# Tuning a nanobody against a Rhodoblastus DsbA protein

The starting design was a 119-residue nanobody set against a helical surface of a DsbA family protein from Rhodoblastus. All structures and binding effects here are model predictions, and experiments might show something different.

Target: MDRRVFLAGLALAPSAHALAASLDDLPLVALPAGADPLTVPGLSWFGTGPSAIEIFDYNCPYCRTAFLTLDAMVAKKRLRLGLIDSPQLSSGSVQAAKLRQAALILYGPDKAYEFHRRLYARKGMIDGDAALAVAEDLGFDLAKLAEAANSQDVRGRIIAQARFLDNIGVATTPSFIIGVKLLSGWPGAEGFGAALKAKS

Starting nanobody: QVQLAETGGGLVQPGGARTLSCAASESISSFYTMGWYRQAPGKPRELVAEILRYGLTFYGDSLKGRFTISRDNAANTVNLQMNNLAPEDTALYYCNAKRNATTGGNSYWGQGTQVTVSS

A model of the two together, with the target as the first chain:
Amino acid sequence: MDRRVFLAGLALAPSAHALAASLDDLPLVALPAGADPLTVPGLSWFGTGPSAIEIFDYNCPYCRTAFLTLDAMVAKKRLRLGLIDSPQLSSGSVQAAKLRQAALILYGPDKAYEFHRRLYARKGMIDGDAALAVAEDLGFDLAKLAEAANSQDVRGRIIAQARFLDNIGVATTPSFIIGVKLLSGWPGAEGFGAALKAKS
Amino acid sequence: QVQLAETGGGLVQPGGARTLSCAASESISSFYTMGWYRQAPGKPRELVAEILRYGLTFYGDSLKGRFTISRDNAANTVNLQMNNLAPEDTALYYCNAKRNATTGGNSYWGQGTQVTVSS
Repeated sequence: MDRRVFLAGLALAPSAHALAASLDDLPLVALPAGADPLTVPGLSWFGTGPSAIEIFDYNCPYCRTAFLTLDAMVAKKRLRLGLIDSPQLSSGSVQAAKLRQAALILYGPDKAYEFHRRLYARKGMIDGDAALAVAEDLGFDLAKLAEAANSQDVRGRIIAQARFLDNIGVATTPSFIIGVKLLSGWPGAEGFGAALKAKS
Repeated sequence: QVQLAETGGGLVQPGGARTLSCAASESISSFYTMGWYRQAPGKPRELVAEILRYGLTFYGDSLKGRFTISRDNAANTVNLQMNNLAPEDTALYYCNAKRNATTGGNSYWGQGTQVTVSS
């Protein structure tokens, strides 16, 4: 009988991480007085149900993981998802955010959400060329899209979103605004569901 | 073999302006992305600006809106207009070109041109 040392496998058991998703364990912090995310330029919405605003970066692995749950909840009418870009991880994150805002301007929130979904479906790093390829597959006019993405309107939206996120103390992606509270990080599907139901 | 040649560097006073040019040995339209990087002494190389297909641009945060990247198809160059230069802009500036959109695509570098901001 070949006996292997079992210690390494047992030390990495993931079940301990899954048990920390109670509401009391969630890093929820009240928004600063006067902070109103609904006034943030370029905030977009998709879906129906209880509302949450996600703050995300396409190159954040936790944002990609969270999207599987968020998109499923949107499809089941269990979530109205707001989106604020926080493109911090690379120049590609910034280019993708600019293209998403351009898509929102030119094609509206439904098409911008499809662009968002398809970006997360790509493997590897998301850069500007990858985002243009997704836009091309969706039949977007790439010359008009790039022109809008370079515009003062999109630049102003990105700057305004970054300023707002700094003012409310966002330090990580994903983060979520649920009612008047900021949830930092992805707590898993159960923790997110609990936070969404608890909206006070 | 793709050759990239940077010009336009030199000594400049604070508040001054410079235009860097990157000439390519083949049509700049054959590249998906062209850009400018810089490396200050003792610091890692950083992306300054890039220009993609259809003219989509990116600028590094440290530029504070002072720099503009553009294509000049007639001259076959990618240019970096630098305004209101400050000592922190002192660096060796490199042109870069990428031939395809995938991560493993061909990437070409120039030899660099020095910009020195001093008073």

Numbering runs sequentially along each chain, without an antibody scheme. The binder's CDR2 loop made most of the contacts. Its Leu52 and Arg53 sat by the target's Asp129 and Leu132, Tyr54 lay on Leu142 and Ala143, and Leu56 and Phe58 flanked the target's Gln95. Binder Gly55 and Thr57 supplied hydrogen bonds, while Tyr32, Thr33 and Ala101 from the other loops met the target's Asp129.

Each candidate was built on the best design so far, the baseline, and compared with it.

## 1. Tyrosine 54 to valine

Swapping tyrosine 54 to valine in the binder sharply weakened predicted binding. The ring had rested on the target's Leu142 and Ala143, and this candidate had no reliable pose. Valine is hydrophobic but short, so it may cover that patch less well.

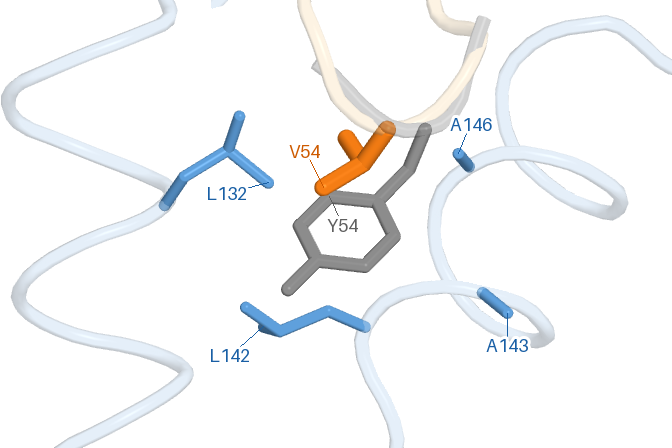
Tyrosine 54 to valine near the target's Leu142 and Ala143, with the old side chain gray, the new one orange and target residues blue. These views use one predicted model apiece and draw its polar contacts as dashes; the discussion ignores those that don't recur across predictions.

## 2. Leucine 56 to aspartate

The binder with leucine 56 changed to aspartate was a far weaker predicted hit than the baseline. Leucine had nestled against the target's Gln95, Leu99 and Leu132, whereas the variant could not be placed with confidence. Burying a charge between leucines was probably costly.

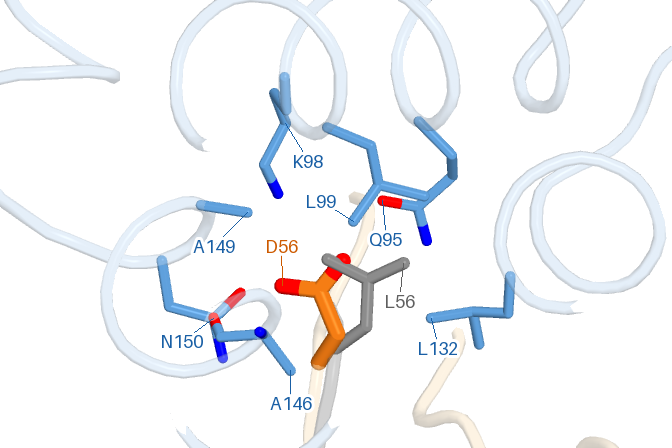
Leucine 56 to aspartate, overlaid on the baseline pose near the target's Gln95, Leu99 and Leu132.

## 3. Leucine 56 to arginine

With leucine 56 swapped to arginine, the binder appeared to underperform the baseline badly in the predictions. Again no dependable pose emerged. Both charges fared poorly, suggesting that the pocket by the target's Leu99 and Leu132 prefers a nonpolar occupant.

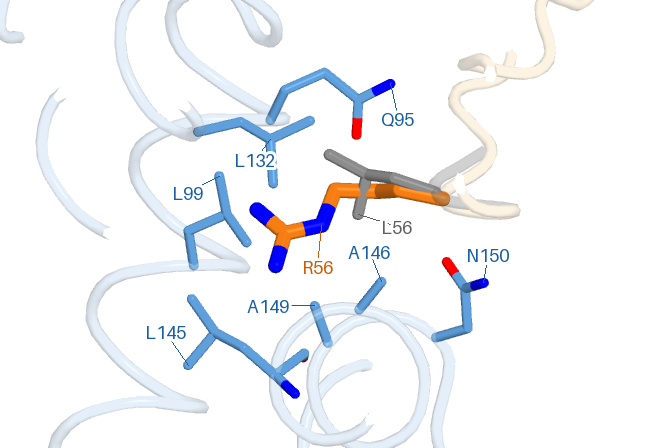
Leucine 56 to arginine, overlaid on the baseline pose near the target's Leu99, Leu132 and Ala146.

## 4. Phenylalanine 58 to tyrosine

Due to the swap of phenylalanine 58 to tyrosine, the modelled interaction was reinforced. Both rings lay against the target's Ser91, Val94 and Gln95, while binder Arg53 lost its packing on Leu132. The hydroxyl may suit this partly polar surface, though no new contact explained the gain. This became the baseline.

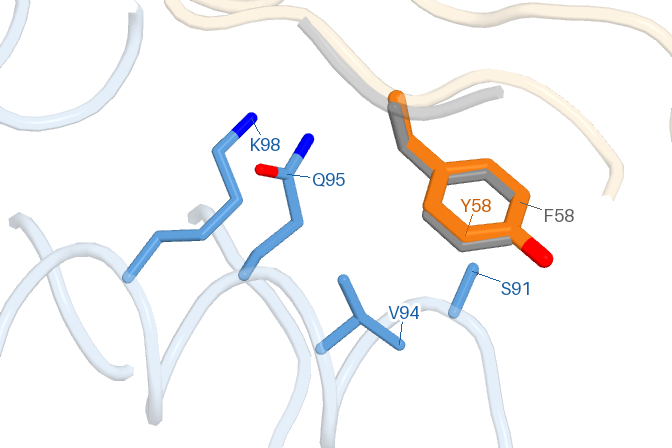
Phenylalanine 58 to tyrosine beside the target's Ser91, Val94 and Gln95.

## 5. Threonine 102 to glycine

Once threonine 102 was changed to glycine, the predicted interaction stayed about the same. This CDR3 threonine had no consistent target contact, and glycine only grazed the target's Asp127. The swap was not kept.

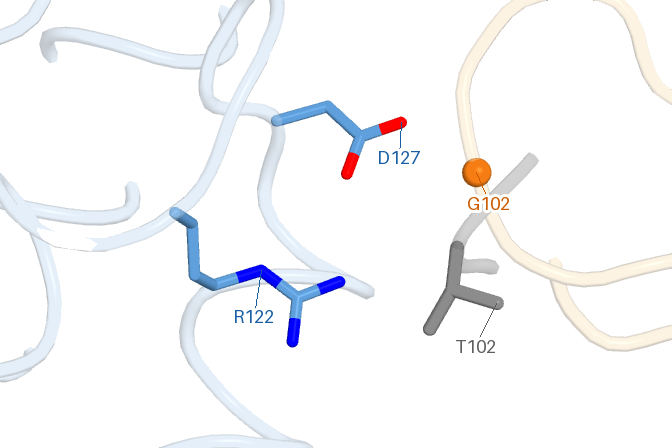
Threonine 102 to glycine near the target's Arg122 and Asp127.

## 6. Glycine 55 to aspartate, asparagine 100 to lysine

Swapping glycine 55 to aspartate and asparagine 100 to lysine strengthened predicted binding. Position 55 kept its backbone hydrogen bond to the target's Asn150, and neither residue at CDR3 position 100 made a lasting contact.

Binder Arg53 now formed a salt bridge with the target's Asp129 and packed on Leu132 again, while binder Thr33 and Leu52 let go of Asp129. Neither swap could be credited alone, and both were carried forward.

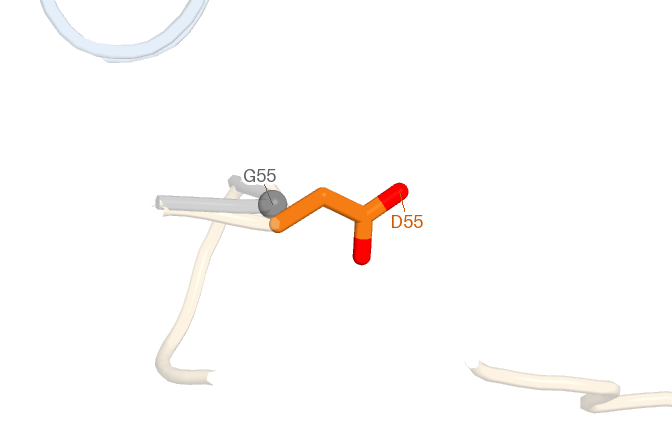
Glycine 55 to aspartate, with no target residue close enough to draw.

## 7. Threonine 33 to arginine, glycine 105 to serine

The binder with threonine 33 changed to arginine and glycine 105 to serine was a stronger predicted hit. Neither position, in CDR1 and CDR3 respectively, touched the target steadily before or after, so direct contacts did not explain the gain.

Binder Leu52 returned to the target's Asp129. In this design, binder Lys100 also formed a salt bridge with Asp129, Arg53 reached Glu136 and Leu56 touched Ala146. It became the baseline.

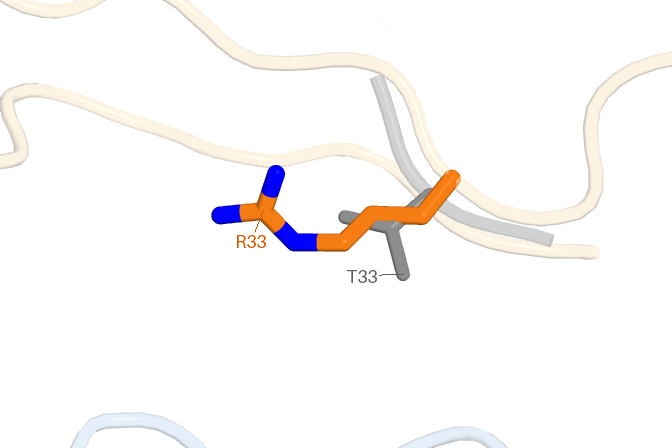
Threonine 33 to arginine, with no target residue close enough to draw.

## 8. Leucine 56 to phenylalanine, tyrosine 58 to valine

With leucine 56 swapped to phenylalanine and tyrosine 58 to valine, the binder fell far behind the baseline in predicted binding. Phe56 kept the target's Gln95 and Leu99 but traded Leu132 and Ala146 for Lys98 and Ala149. Val58 reached only Gln95, and binder Arg33 gained a salt bridge to Asp127. Both new side chains were hydrophobic, so shape probably mattered, though either could have been responsible.

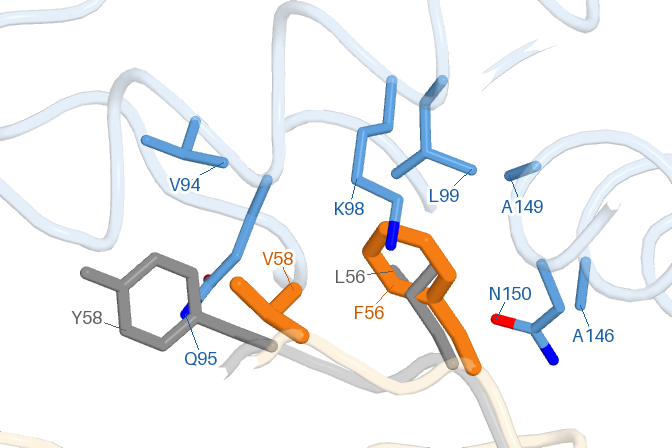
Leucine 56 to phenylalanine and tyrosine 58 to valine near the target's Gln95, Lys98 and Leu99.

## 9. Arginine 53 to asparagine

Due to the swap of arginine 53 to asparagine, the computed interaction was severely undermined. Arginine had bridged the target's Asp129 and Glu136 while lying on Leu132, which asparagine merely brushed. Binder Lys100 also lost Asp129, and new salt bridges from binder Arg33 to Asp127 and Asp129 did not compensate. This spot seemed to need both length and positive charge.

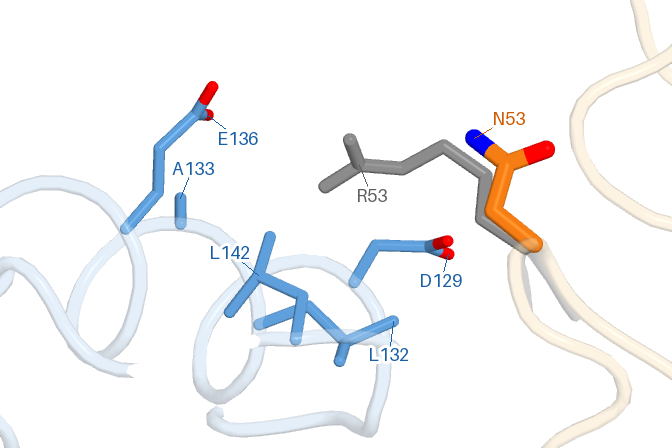
Arginine 53 to asparagine beside the target's Asp129, Leu132 and Glu136.

## 10. Tyrosine 58 to serine, lysine 100 to histidine

Once tyrosine 58 became serine and lysine 100 became histidine, the predicted interaction was much weaker. A hydrogen bond to the target's Gln95 replaced the ring's packing, and another to Asp129 replaced the lysine's salt bridge. Binder Leu52 and Leu56 also left the target's Leu132, and Arg53 lost Glu136. The hydrogen bonds were apparently poor substitutes, though the two swaps could not be separated.

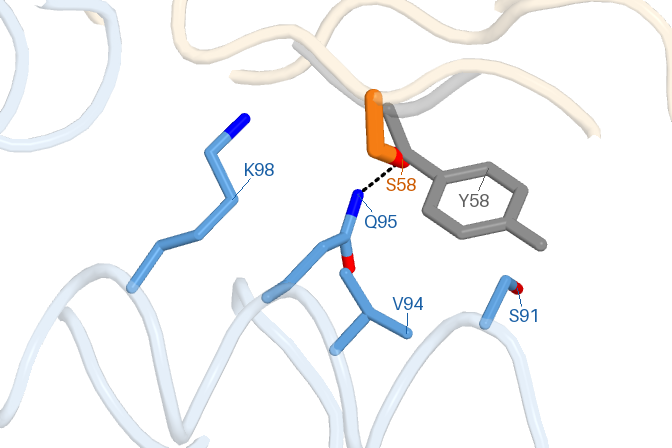
Tyrosine 58 to serine beside the target's Ser91, Val94 and Gln95.

## 11. Tyrosine 32 to asparagine, tyrosine 54 to valine

Swapping tyrosine 32 to asparagine and tyrosine 54 to valine weakened predicted binding. Asn32 hardly reached the target's Asp129, where the ring had packed. Val54 kept Leu142 and exchanged Ala143 for Leu132 and Ala146, so valine could sit on this patch after all. Binder Arg53 and Lys100 lost their bridges to Asp129, while Arg33 gained bridges to Asp127 and Asp129. Either swap may have caused the decline.

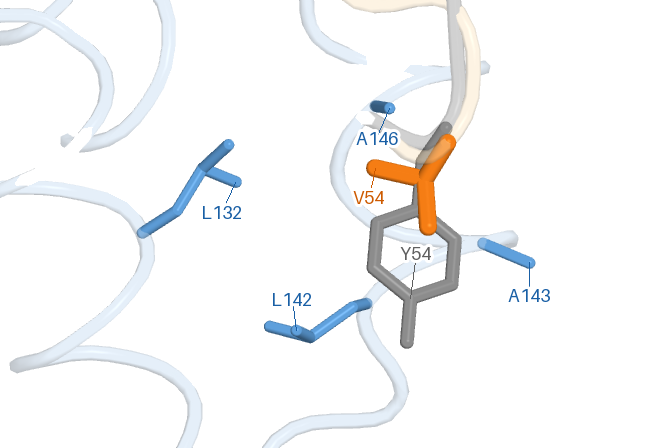
Tyrosine 54 to valine among the target's Leu132, Leu142 and Ala146.

## 12. Tyrosine 54 to aspartate, tyrosine 58 to histidine

The binder with tyrosine 54 changed to aspartate and tyrosine 58 to histidine was a far weaker predicted hit. Its pose was too uncertain to read. The rings had covered the target's Leu142 and Val94 patches, and smaller, more polar replacements may have suited one or both poorly.

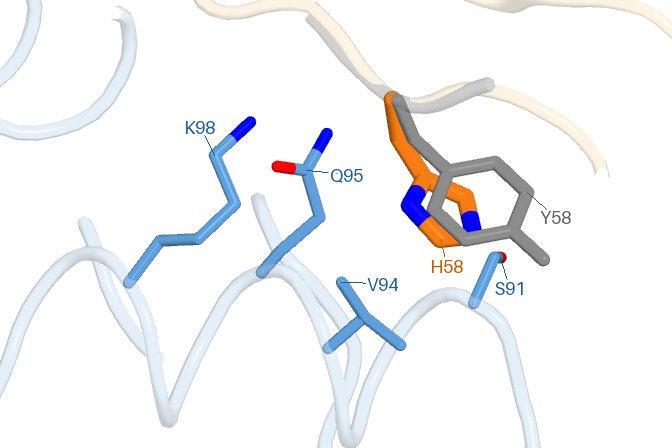
Tyrosine 58 to histidine, overlaid on the baseline pose near the target's Ser91, Val94 and Gln95.

## 13. Aspartate 55 to glutamate, tyrosine 58 to arginine

With aspartate 55 swapped to glutamate and tyrosine 58 to arginine, predicted binding dropped far below the baseline. No trustworthy pose remained. Position 55 had bonded to the target's Asn150 through its backbone, so losing the ring on Val94 and adding a positive charge near the target's Lys98 seemed the likelier cause, though this was not isolated.

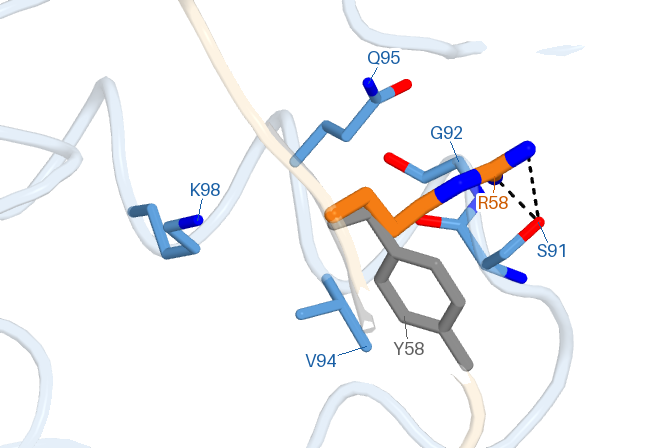
Tyrosine 58 to arginine near the target's Val94, Gln95 and Lys98.

## 14. Leucine 56 to asparagine

Due to the swap of leucine 56 to asparagine, the modelled interaction was heavily undermined. Leucine had fitted among the target's Gln95, Leu99, Leu132 and Ala146, but the variant found no convincing placement. Asparagine is neutral and similar in size, so polarity alone seemed enough to upset this pocket.

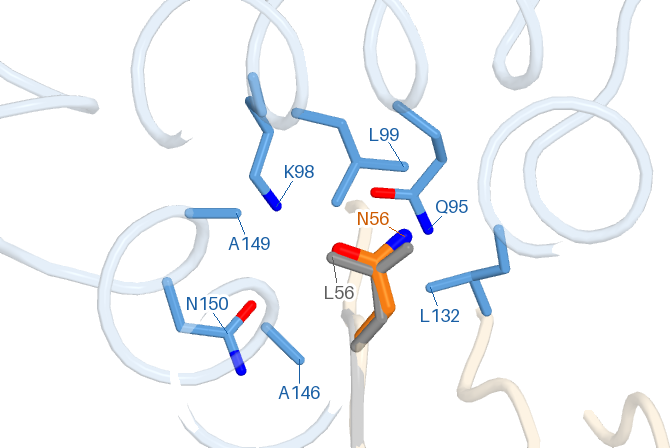
Leucine 56 to asparagine, overlaid on the baseline pose near the target's Leu99, Leu132 and Ala146.

## 15. Leucine 52 to phenylalanine, leucine 56 to asparagine

Once leucine 52 became phenylalanine and leucine 56 became asparagine, the predicted interaction was greatly weakened. Both leucines had touched the target's Leu132, and the new pose was unresolved. Asn56 had already done as much alone, so this revealed little about Phe52 beyond its failure to rescue the design.

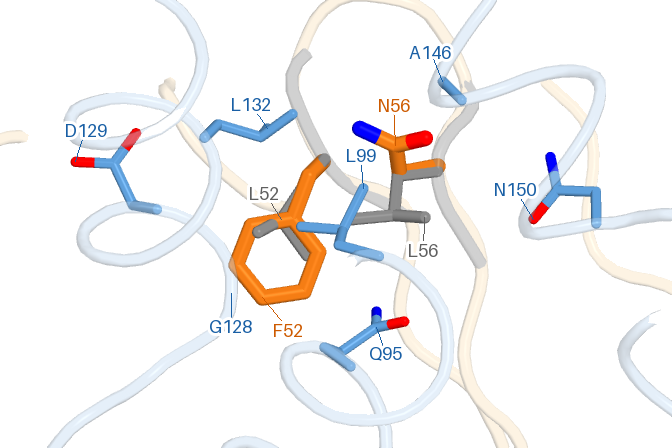
Leucine 52 to phenylalanine and leucine 56 to asparagine, overlaid on the baseline pose near the target's Leu99, Asp129 and Leu132.

## 16. Leucine 52 to lysine, tyrosine 58 to phenylalanine

Swapping leucine 52 to lysine and tyrosine 58 to phenylalanine sharply weakened predicted binding. Lys52 gave up packing on the target's Gly128, Asp129 and Leu132 for a salt bridge to Asp129, which binder Arg53 and Lys100 both lost. Phe58 shifted from Ser91 and Val94 to Lys98, keeping Gln95, while binder Leu56 lost Gln95. Lysine may have competed for Asp129, but the pair also undid a helpful swap.

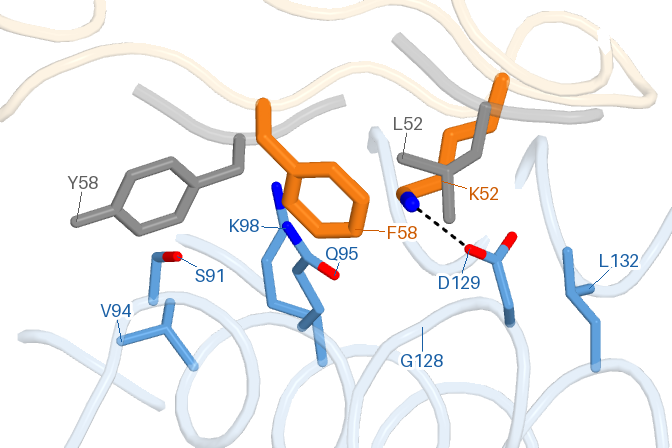
Leucine 52 to lysine and tyrosine 58 to phenylalanine near the target's Gln95, Asp129 and Leu132.

## The final design

Candidate 7 was the best overall, with a confidently modelled interface and far stronger predicted binding than the start. It carried Arg33, Asp55, Tyr58, Lys100 and Ser105.

Final nanobody: QVQLAETGGGLVQPGGARTLSCAASESISSFYRMGWYRQAPGKPRELVAEILRYDLTYYGDSLKGRFTISRDNAANTVNLQMNNLAPEDTALYYCNAKRKATTGSNSYWGQGTQVTVSS

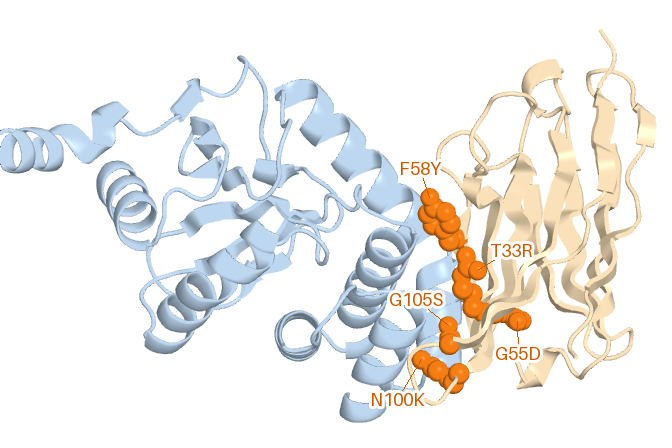
The final complex, with the target pale blue, the binder pale orange and the changed side chains as orange spheres.

## What this target wants

The predictions favor an interface carried by CDR2. They call for leucine at binder position 56, against the target's Leu99 and Leu132, and a long, positive arginine at 53 spanning Asp129 and Glu136. They prefer tyrosine at 58 over the target's Ser91, Val94 and Gln95, and tyrosine at 54 on Leu142 and Ala143.

Binder Leu52, Tyr32 and Lys100, gathered around the target's Asp129, look worth keeping, although they were only changed in pairs. Binder Thr57, hydrogen bonded to Gln95, Lys98 and Asn150, was never varied, nor was Glu50, which bonded to Gln95 in the final design.

The predictions argue against polar or charged residues at binder position 56, smaller replacements for the two CDR2 rings, and new salt bridges that come at the expense of existing packing or of Arg53's contacts.